A binder at this site on the DUF3558 domain-containing protein from Amycolatopsis faced a mixed chemical problem. It had to cover tyrosines, leucines and other nonpolar side chains while accommodating nearby glutamates and arginines, whose charges are costly to bury without partners.

Target sequence: MLAPKVSQPLTNTAPYVTDPCSALPISEIEKVGGKVKGTSIAESIVGKSCQWTFDGSTGNVSGGFYAGNKRGLNSLYLENQAGRLSTFQPHAPVEGYPAVVYSAGDEGAGSCALAVGVRDDLTYTVNTQLRTGNPALADPCKMAEQIAAAEITRLKAAS

Starting 65-residue minibinder: MTLEEYIKKIFPPEEADLSLEAILIVARGDEEGMEYNEEEIYEFAEELPFLFEALVRKGKRELAQ

Computed backbone of the complex, before any changes:
């Protein structure tokens, strides 16, 4: 295992794996990205994410527990070892959990992908696609960090 | 199995058409010729899930422009 072990795994994630938009109230997203025009669930091979779309066409952000991937954060370490990621940057812990910022390359200004290892087999992963006008455009990874921290804080408080 | 059949297998029905379009845009890239071939797409989906998801998201962003 190349990734840091998660010493204090979150145990109350299951409801939010299936209902990711309930993981955070819209107000928490609006604090960092401005007014939310709408929400939707996106599903892929990694699982379900909530997508918050910002008013004024200033972009979107998504967050979800990547339950379709059973290797947690270690999958990113292995993908970096395979040489296929354009960026791979271990990040300071988020609420005490190991994290990585990564990219496939050429994803555009206002893009950031942050994966936070909340269990050895699970990440909470945040992706930004911000556009001109969004208050977080200059530092999209700060937005991703704030959202991941908000989610983890809520789950710690509820446990 | 064709790429279309594969994408319909690994995505829910409501996501499959958009995800296929997104993958085709990314696979073609900005230049003439293919950025990624089908074999690479299969490898990404099966072994490199964070990369695969990032590429699908990149393609979806392109479609929305």

All structures and binding outcomes here were model predictions, and experiments might show something different. Every mutation was made in the binder, on the best design so far, called the parent sequence.

## Candidate 1: position 55

The predicted outcome of L to K at position 55 was a large loss of binding. In the binder's fourth helix, L55 had rested against target A104, whereas lysine found no lasting partner. A charged side chain probably suited that small nonpolar surface poorly.

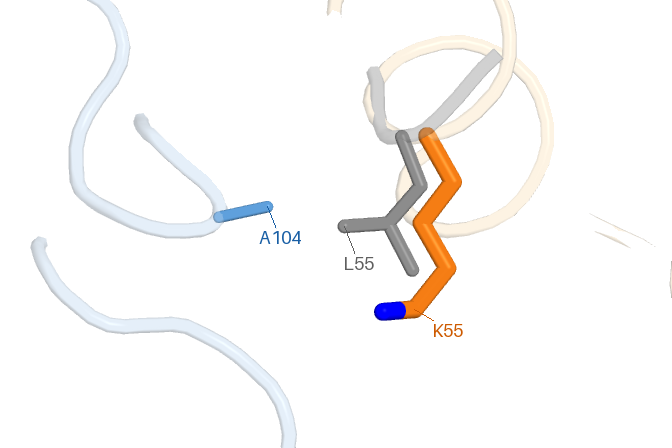
L to K at position 55 near target A104, with the old side chain gray, the new one orange and target residues blue. The close-ups each come from a single predicted structure, whose polar contacts are dashed; a bond that most other predictions lack is treated as absent in the text.

## Candidate 2: positions 44, 55 and 58

Due to F to E at position 44, L to E at 55 and K to Q at 58, the modelled interaction was severely undermined. The original residues had met target R84, A104 and the G105–E107 loop, respectively. No reliable bound structure emerged, so the cause was unclear, although position 55 again carried a charge.

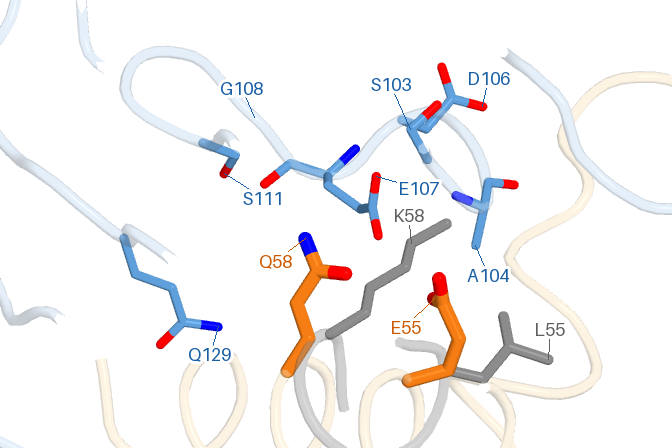
K to Q at position 58 and L to E at 55, overlaid on the parent pose near target A104, D106 and E107.

## Candidate 3: positions 11, 48 and 55

Predicted affinity for F to N at position 11, L to N at 48 and L to M at 55 was badly compromised. Binder N48 stayed against target E79 and R84 and added a hydrogen bond to R84. However, position 11 lost target S44 and position 55 lost target A104, which may have outweighed the new bond.

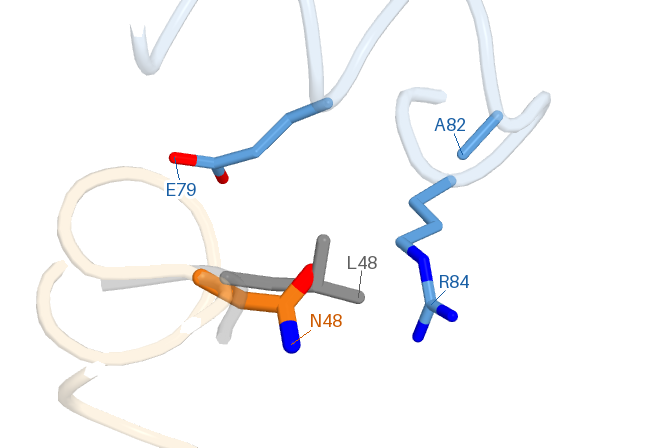
L to N at position 48 near target E79, A82 and R84.

## Candidate 4: position 10

I to A at position 10 was a probable impairment to computed binding. Binder I10, in the first helix, had lain against target I45, which alanine only grazed. Binder Y6 picked up contact with I45, apparently without making up for the lost nonpolar bulk.

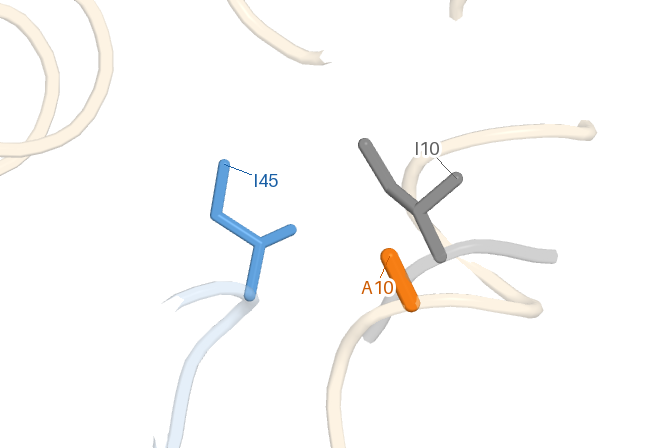
I to A at position 10 near target I45.

## Candidate 5: position 50

The outcome of F to V at position 50 was a large predicted loss of binding. From the fourth helix, binder F50 had nestled among target Y66, S75, L76, E79, Y102 and T123. Valine kept the backbone hydrogen bond to E79 but no longer reached Y66, S75 or T123, suggesting that it underfilled this partly aromatic pocket.

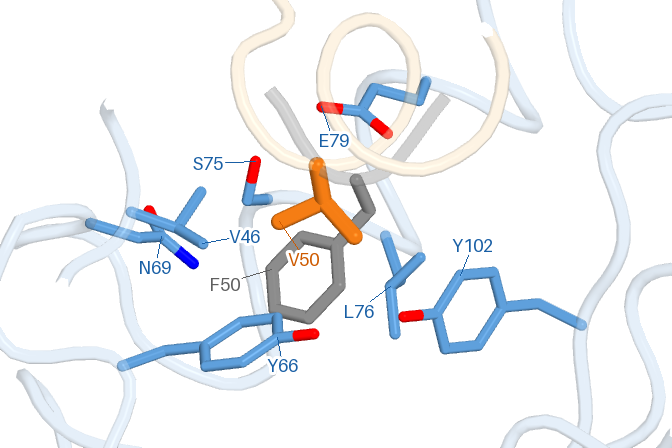
F to V at position 50 among target Y66, L76, E79 and Y102.

## Candidate 6: positions 53, 54 and 58

With E to Q at position 53, A to N at 54 and K to H at 58, the predicted interaction was greatly weakened. Binder E53 had hydrogen-bonded to target S44 and binder K58 to the backbone of target G105, while binder A54 made only glancing contact. The candidate could not be placed reliably, and no single mutation could be blamed.

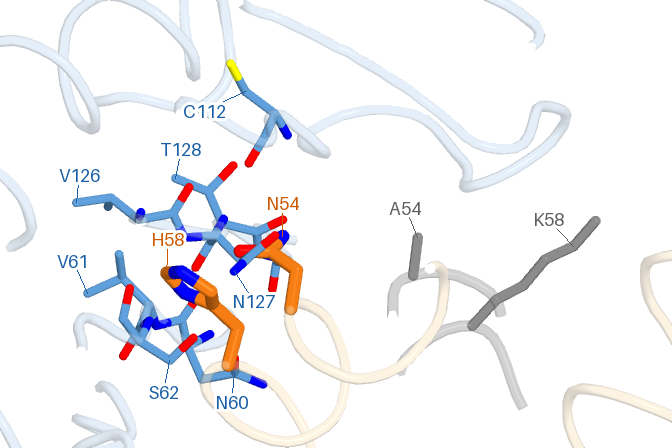
K to H at position 58 and A to N at 54, overlaid on the parent pose with target N127 and Q129.

## Candidate 7: positions 11, 50 and 57

Expected affinity for F to N at position 11, F to L at 50 and R to Y at 57 was heavily compromised. These mutations replaced a ring against target S44, the ring in the pocket, and an arginine hydrogen-bonded to target Y66 and N127. Any of them could have mattered, and the new binding geometry was uncertain.

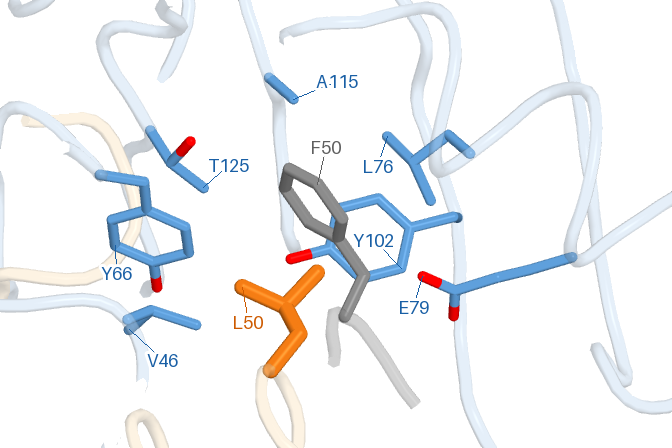
F to L at position 50, overlaid on the parent pose among target Y66, L76 and Y102.

## Candidate 8: positions 50, 51 and 55

F to K at position 50, L to Y at 51 and L to E at 55 amounted to a severe predicted impairment. The original residues had covered the pocket and target L85 and A104. Bringing charges onto this largely nonpolar surface was plausibly costly, though there was no dependable structure to confirm it.

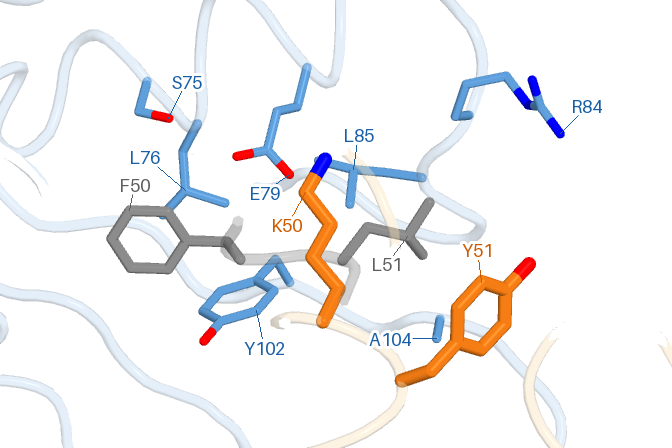
F to K at position 50 and L to Y at 51, overlaid on the parent pose near target L76, E79, L85 and Y102.

## Candidate 9: positions 15, 52 and 53

The computed outcome of E to L at position 15, F to W at 52 and E to K at 53 was a large loss of binding. The binder glutamates had hydrogen-bonded to the target's E43 backbone and S44, and binder F52 had touched target I45. Lost polarity, added bulk and charge reversal were all possible causes, which the uncertain pose could not separate.

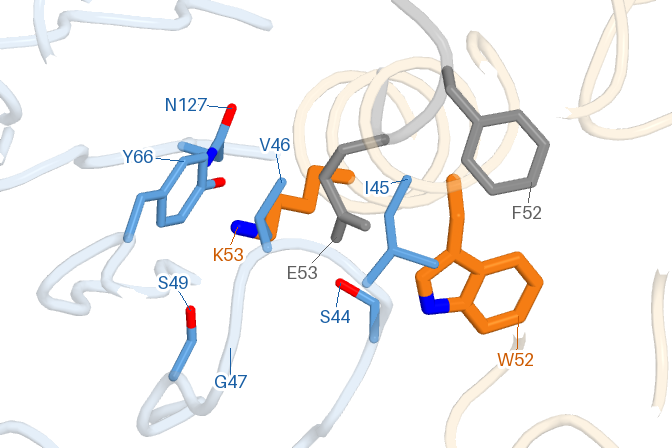
E to K at position 53 and F to W at 52, overlaid on the parent pose near target S44, I45 and V46.

## Candidate 10: positions 11, 50 and 65

Due to F to L at position 11, F to A at 50 and Q to E at 65, the modelled interaction was sharply undermined. Binder F11 had contacted target S44, while binder Q65 only brushed target R131. Emptying the pocket at position 50 seemed the likeliest cause, given the valine result, but the new contacts could not be trusted.

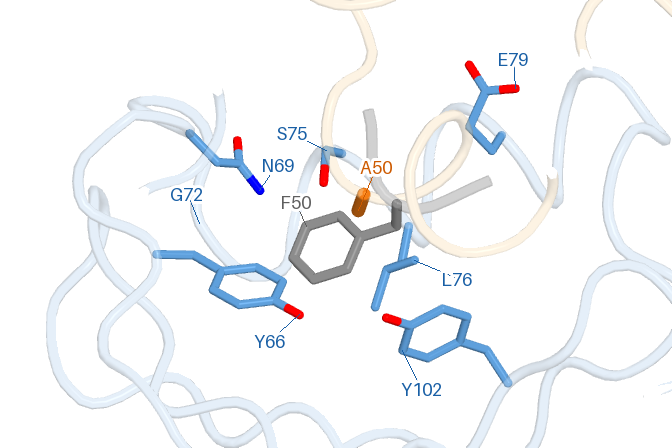
F to A at position 50 among target Y66, L76 and Y102.

## Candidate 11: position 51

Predicted affinity for L to Q at position 51 was strongly compromised. Leucine had sat against target L85 and A104. Glutamine kept A104 and hydrogen-bonded to the backbone of target R84, but it lost L85, and binder residues 10–12 lost contacts with target E43–I45. The new bond was apparently a poor exchange for nonpolar packing.

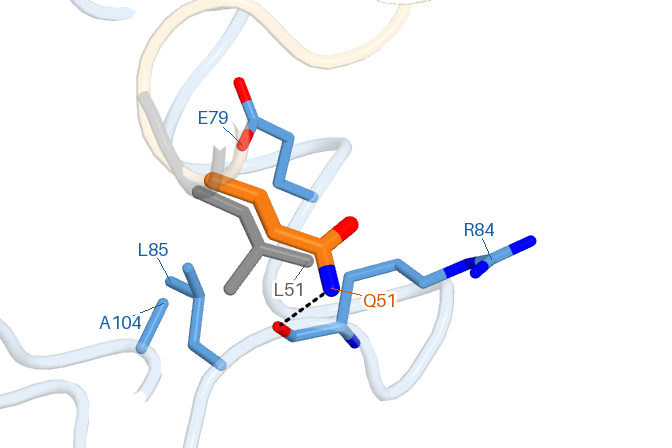
L to Q at position 51 near target R84, L85 and A104.

## Candidate 12: position 44

F to L at position 44 was a probable impairment to modelled binding. The third-helix ring had leaned on target R84, which leucine scarcely reached, and the salt bridge from binder E40 to R84 disappeared. An aromatic face can attract arginine's flat, charged end, which may explain the difference.

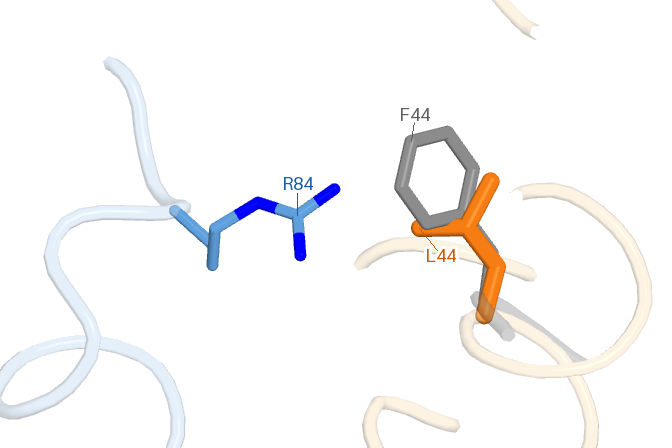
F to L at position 44 beside target R84.

## Candidate 13: position 58

The predicted outcome of K to F at position 58 was a gain in binding, and this became the parent sequence. Lysine had hydrogen-bonded to the backbone of target G105 and touched D106 and E107, whereas phenylalanine simply lay against G105.

Elsewhere, binder residues 10–12 gave up contacts with target E43–I45, while binder Y6 reached target A104 and hydrogen-bonded to the backbones of R84 and S86. The gain may have owed as much to this rearrangement as to the ring itself.

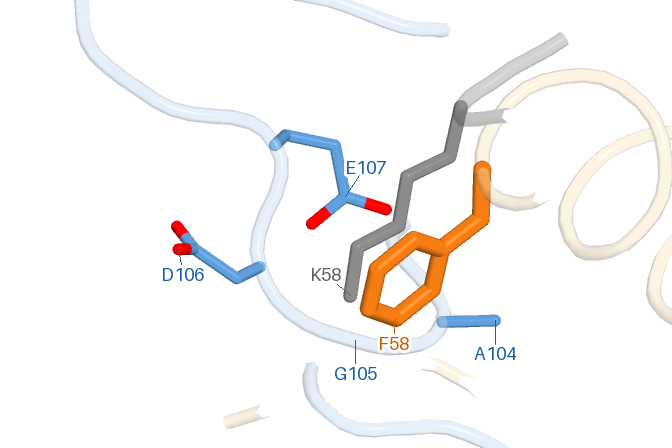
K to F at position 58 near target G105, D106 and E107.

## Candidate 14: positions 17, 42 and 48

Due to D to E at position 17, Y to E at 42 and L to Q at 48, the predicted interaction was reinforced, and all three were carried forward. In the loop before the fourth helix, binder Q48 stayed against target E79 and added a hydrogen bond to R84. Position 17 had no stable target contact before or after, and position 42 largely released target I45. The amide plausibly suited its charged neighbours, but its contribution was not isolated.

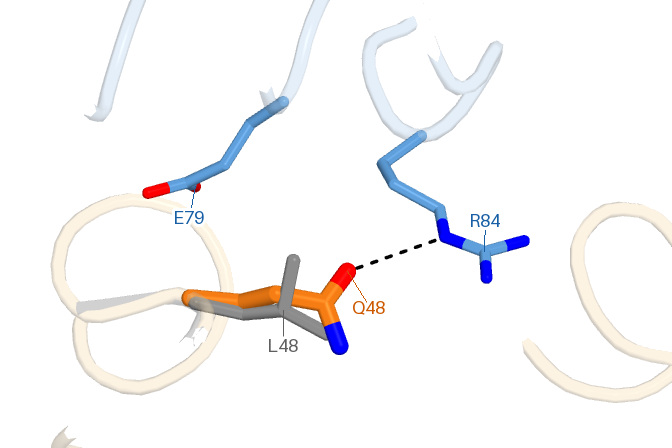
L to Q at position 48 near target E79 and R84.

## Candidate 15: positions 11, 50 and 52

Computed affinity for F to R at position 11, F to L at 50 and F to M at 52 was compromised relative to the new parent sequence. Binder F11 had by then settled against target R84, so arginine brought like charges together. Binder L50 lost contacts including target Y102, A115 and T123. Either change could have outweighed the firmer contact of binder M52 with target I45.

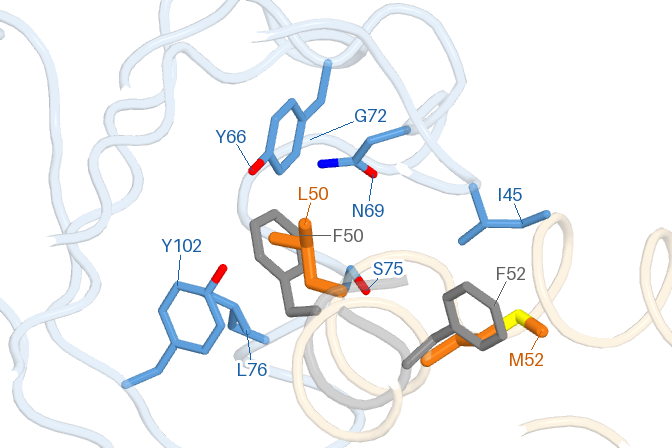
F to L at position 50 and F to M at 52 near target I45, Y66, L76 and Y102.

## Candidate 16: position 48

Q to M at position 48 was a probable wash for predicted binding, and glutamine was retained. Methionine gave up the hydrogen bond to target R84 but lay against both E79 and R84. Packing could apparently stand in for that bond.

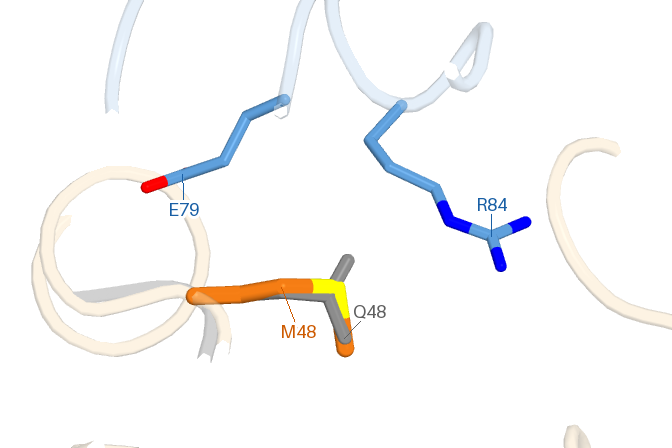
Q to M at position 48 near target E79 and R84.

## Candidate 17: position 47

The expected outcome of E to R at position 47 was no real change in binding, so the parent sequence stood. Both residues hydrogen-bonded to target R71 through the binder's third-helix backbone, which probably explained why reversing the charge mattered so little.

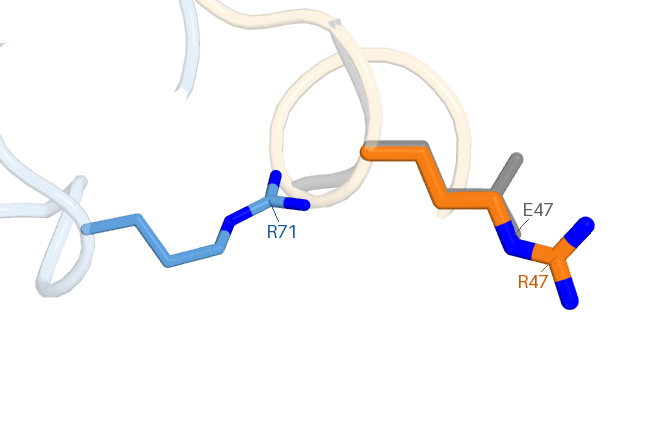
E to R at position 47 beside target R71.

## Candidate 18: position 50

Due to F to K at position 50, the modelled interaction was severely undermined. The ring had filled the pocket lined by target Y66, L76, Y102 and A115. Lysine gave no credible bound arrangement, and presumably both sacrificed that packing and introduced a charge that was hard to bury.

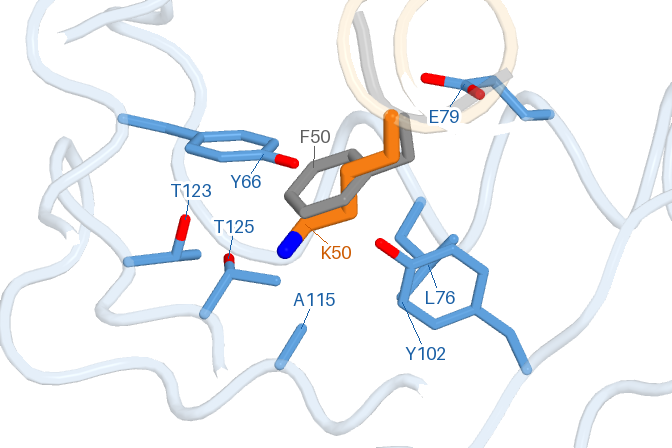
F to K at position 50, overlaid on the parent pose among target Y66, L76, Y102 and A115.

## Candidate 19: positions 42, 47 and 51

Predicted affinity for E to V at position 42, E to Y at 47 and L to F at 51 was greatly compromised. Position 42 lost its faint contact with target I45, and position 47 its backbone bond to target R71. Binder F51 added contact with target A104, while binder Y6 lost its hydrogen bonds to target R84 and S86. The larger ring may have displaced Y6, though it was not tested alone.

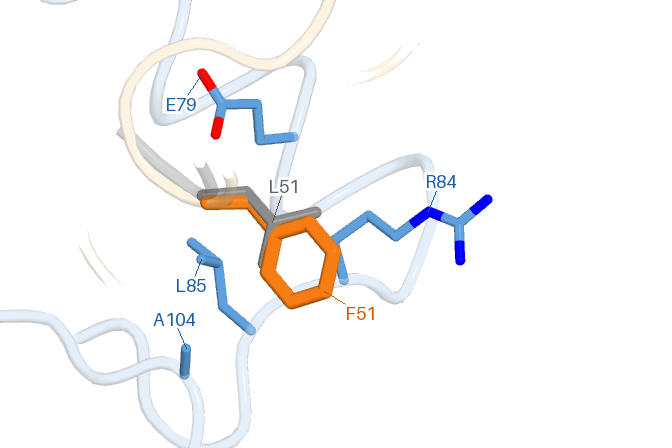
L to F at position 51 near target R84, L85 and A104.

## The resulting design

Candidate 14 was the best overall, with far better predicted binding than the start. It carried D to E at position 17, Y to E at 42, L to Q at 48 and K to F at 58.

Final sequence: MTLEEYIKKIFPPEEAELSLEAILIVARGDEEGMEYNEEEIEEFAEEQPFLFEALVRFGKRELAQ

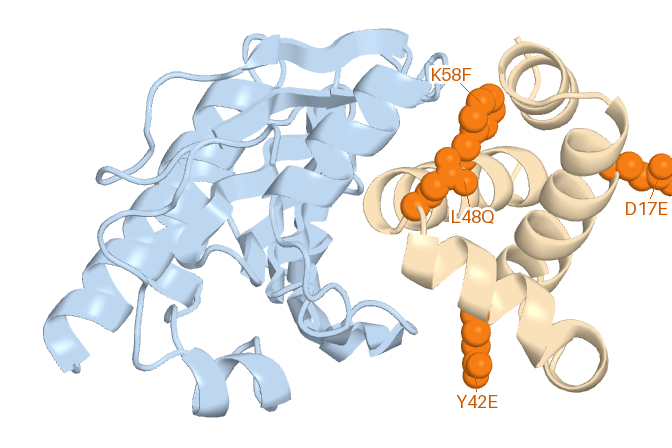
The final complex, with the target pale blue, the binder pale orange and side chains that differ from the start as orange spheres.

## What the predictions favored

The predictions favored a nonpolar fourth-helix face, with binder F50 in the pocket around target Y66, L76 and Y102, leucines at 51 and 55, and phenylalanine at 58 against target G105. Position 48 accepted glutamine or methionine beside target E79 and R84, and position 47 tolerated either charge.

In the confidently modelled final interface, binder Y6 hydrogen-bonded to target R84 and S86, binder E53 to target S44, and binder R57 to target N127. These polar side chains looked worth keeping, although none was mutated alone.

The changes to avoid were a smaller or charged residue at 50, glutamine at 51, a charge at 55 and, at least in the starting pose, smaller side chains at 10 and 44. Arginine at 11 and aromatic rings at 51 were also suspect, but only from combined mutations.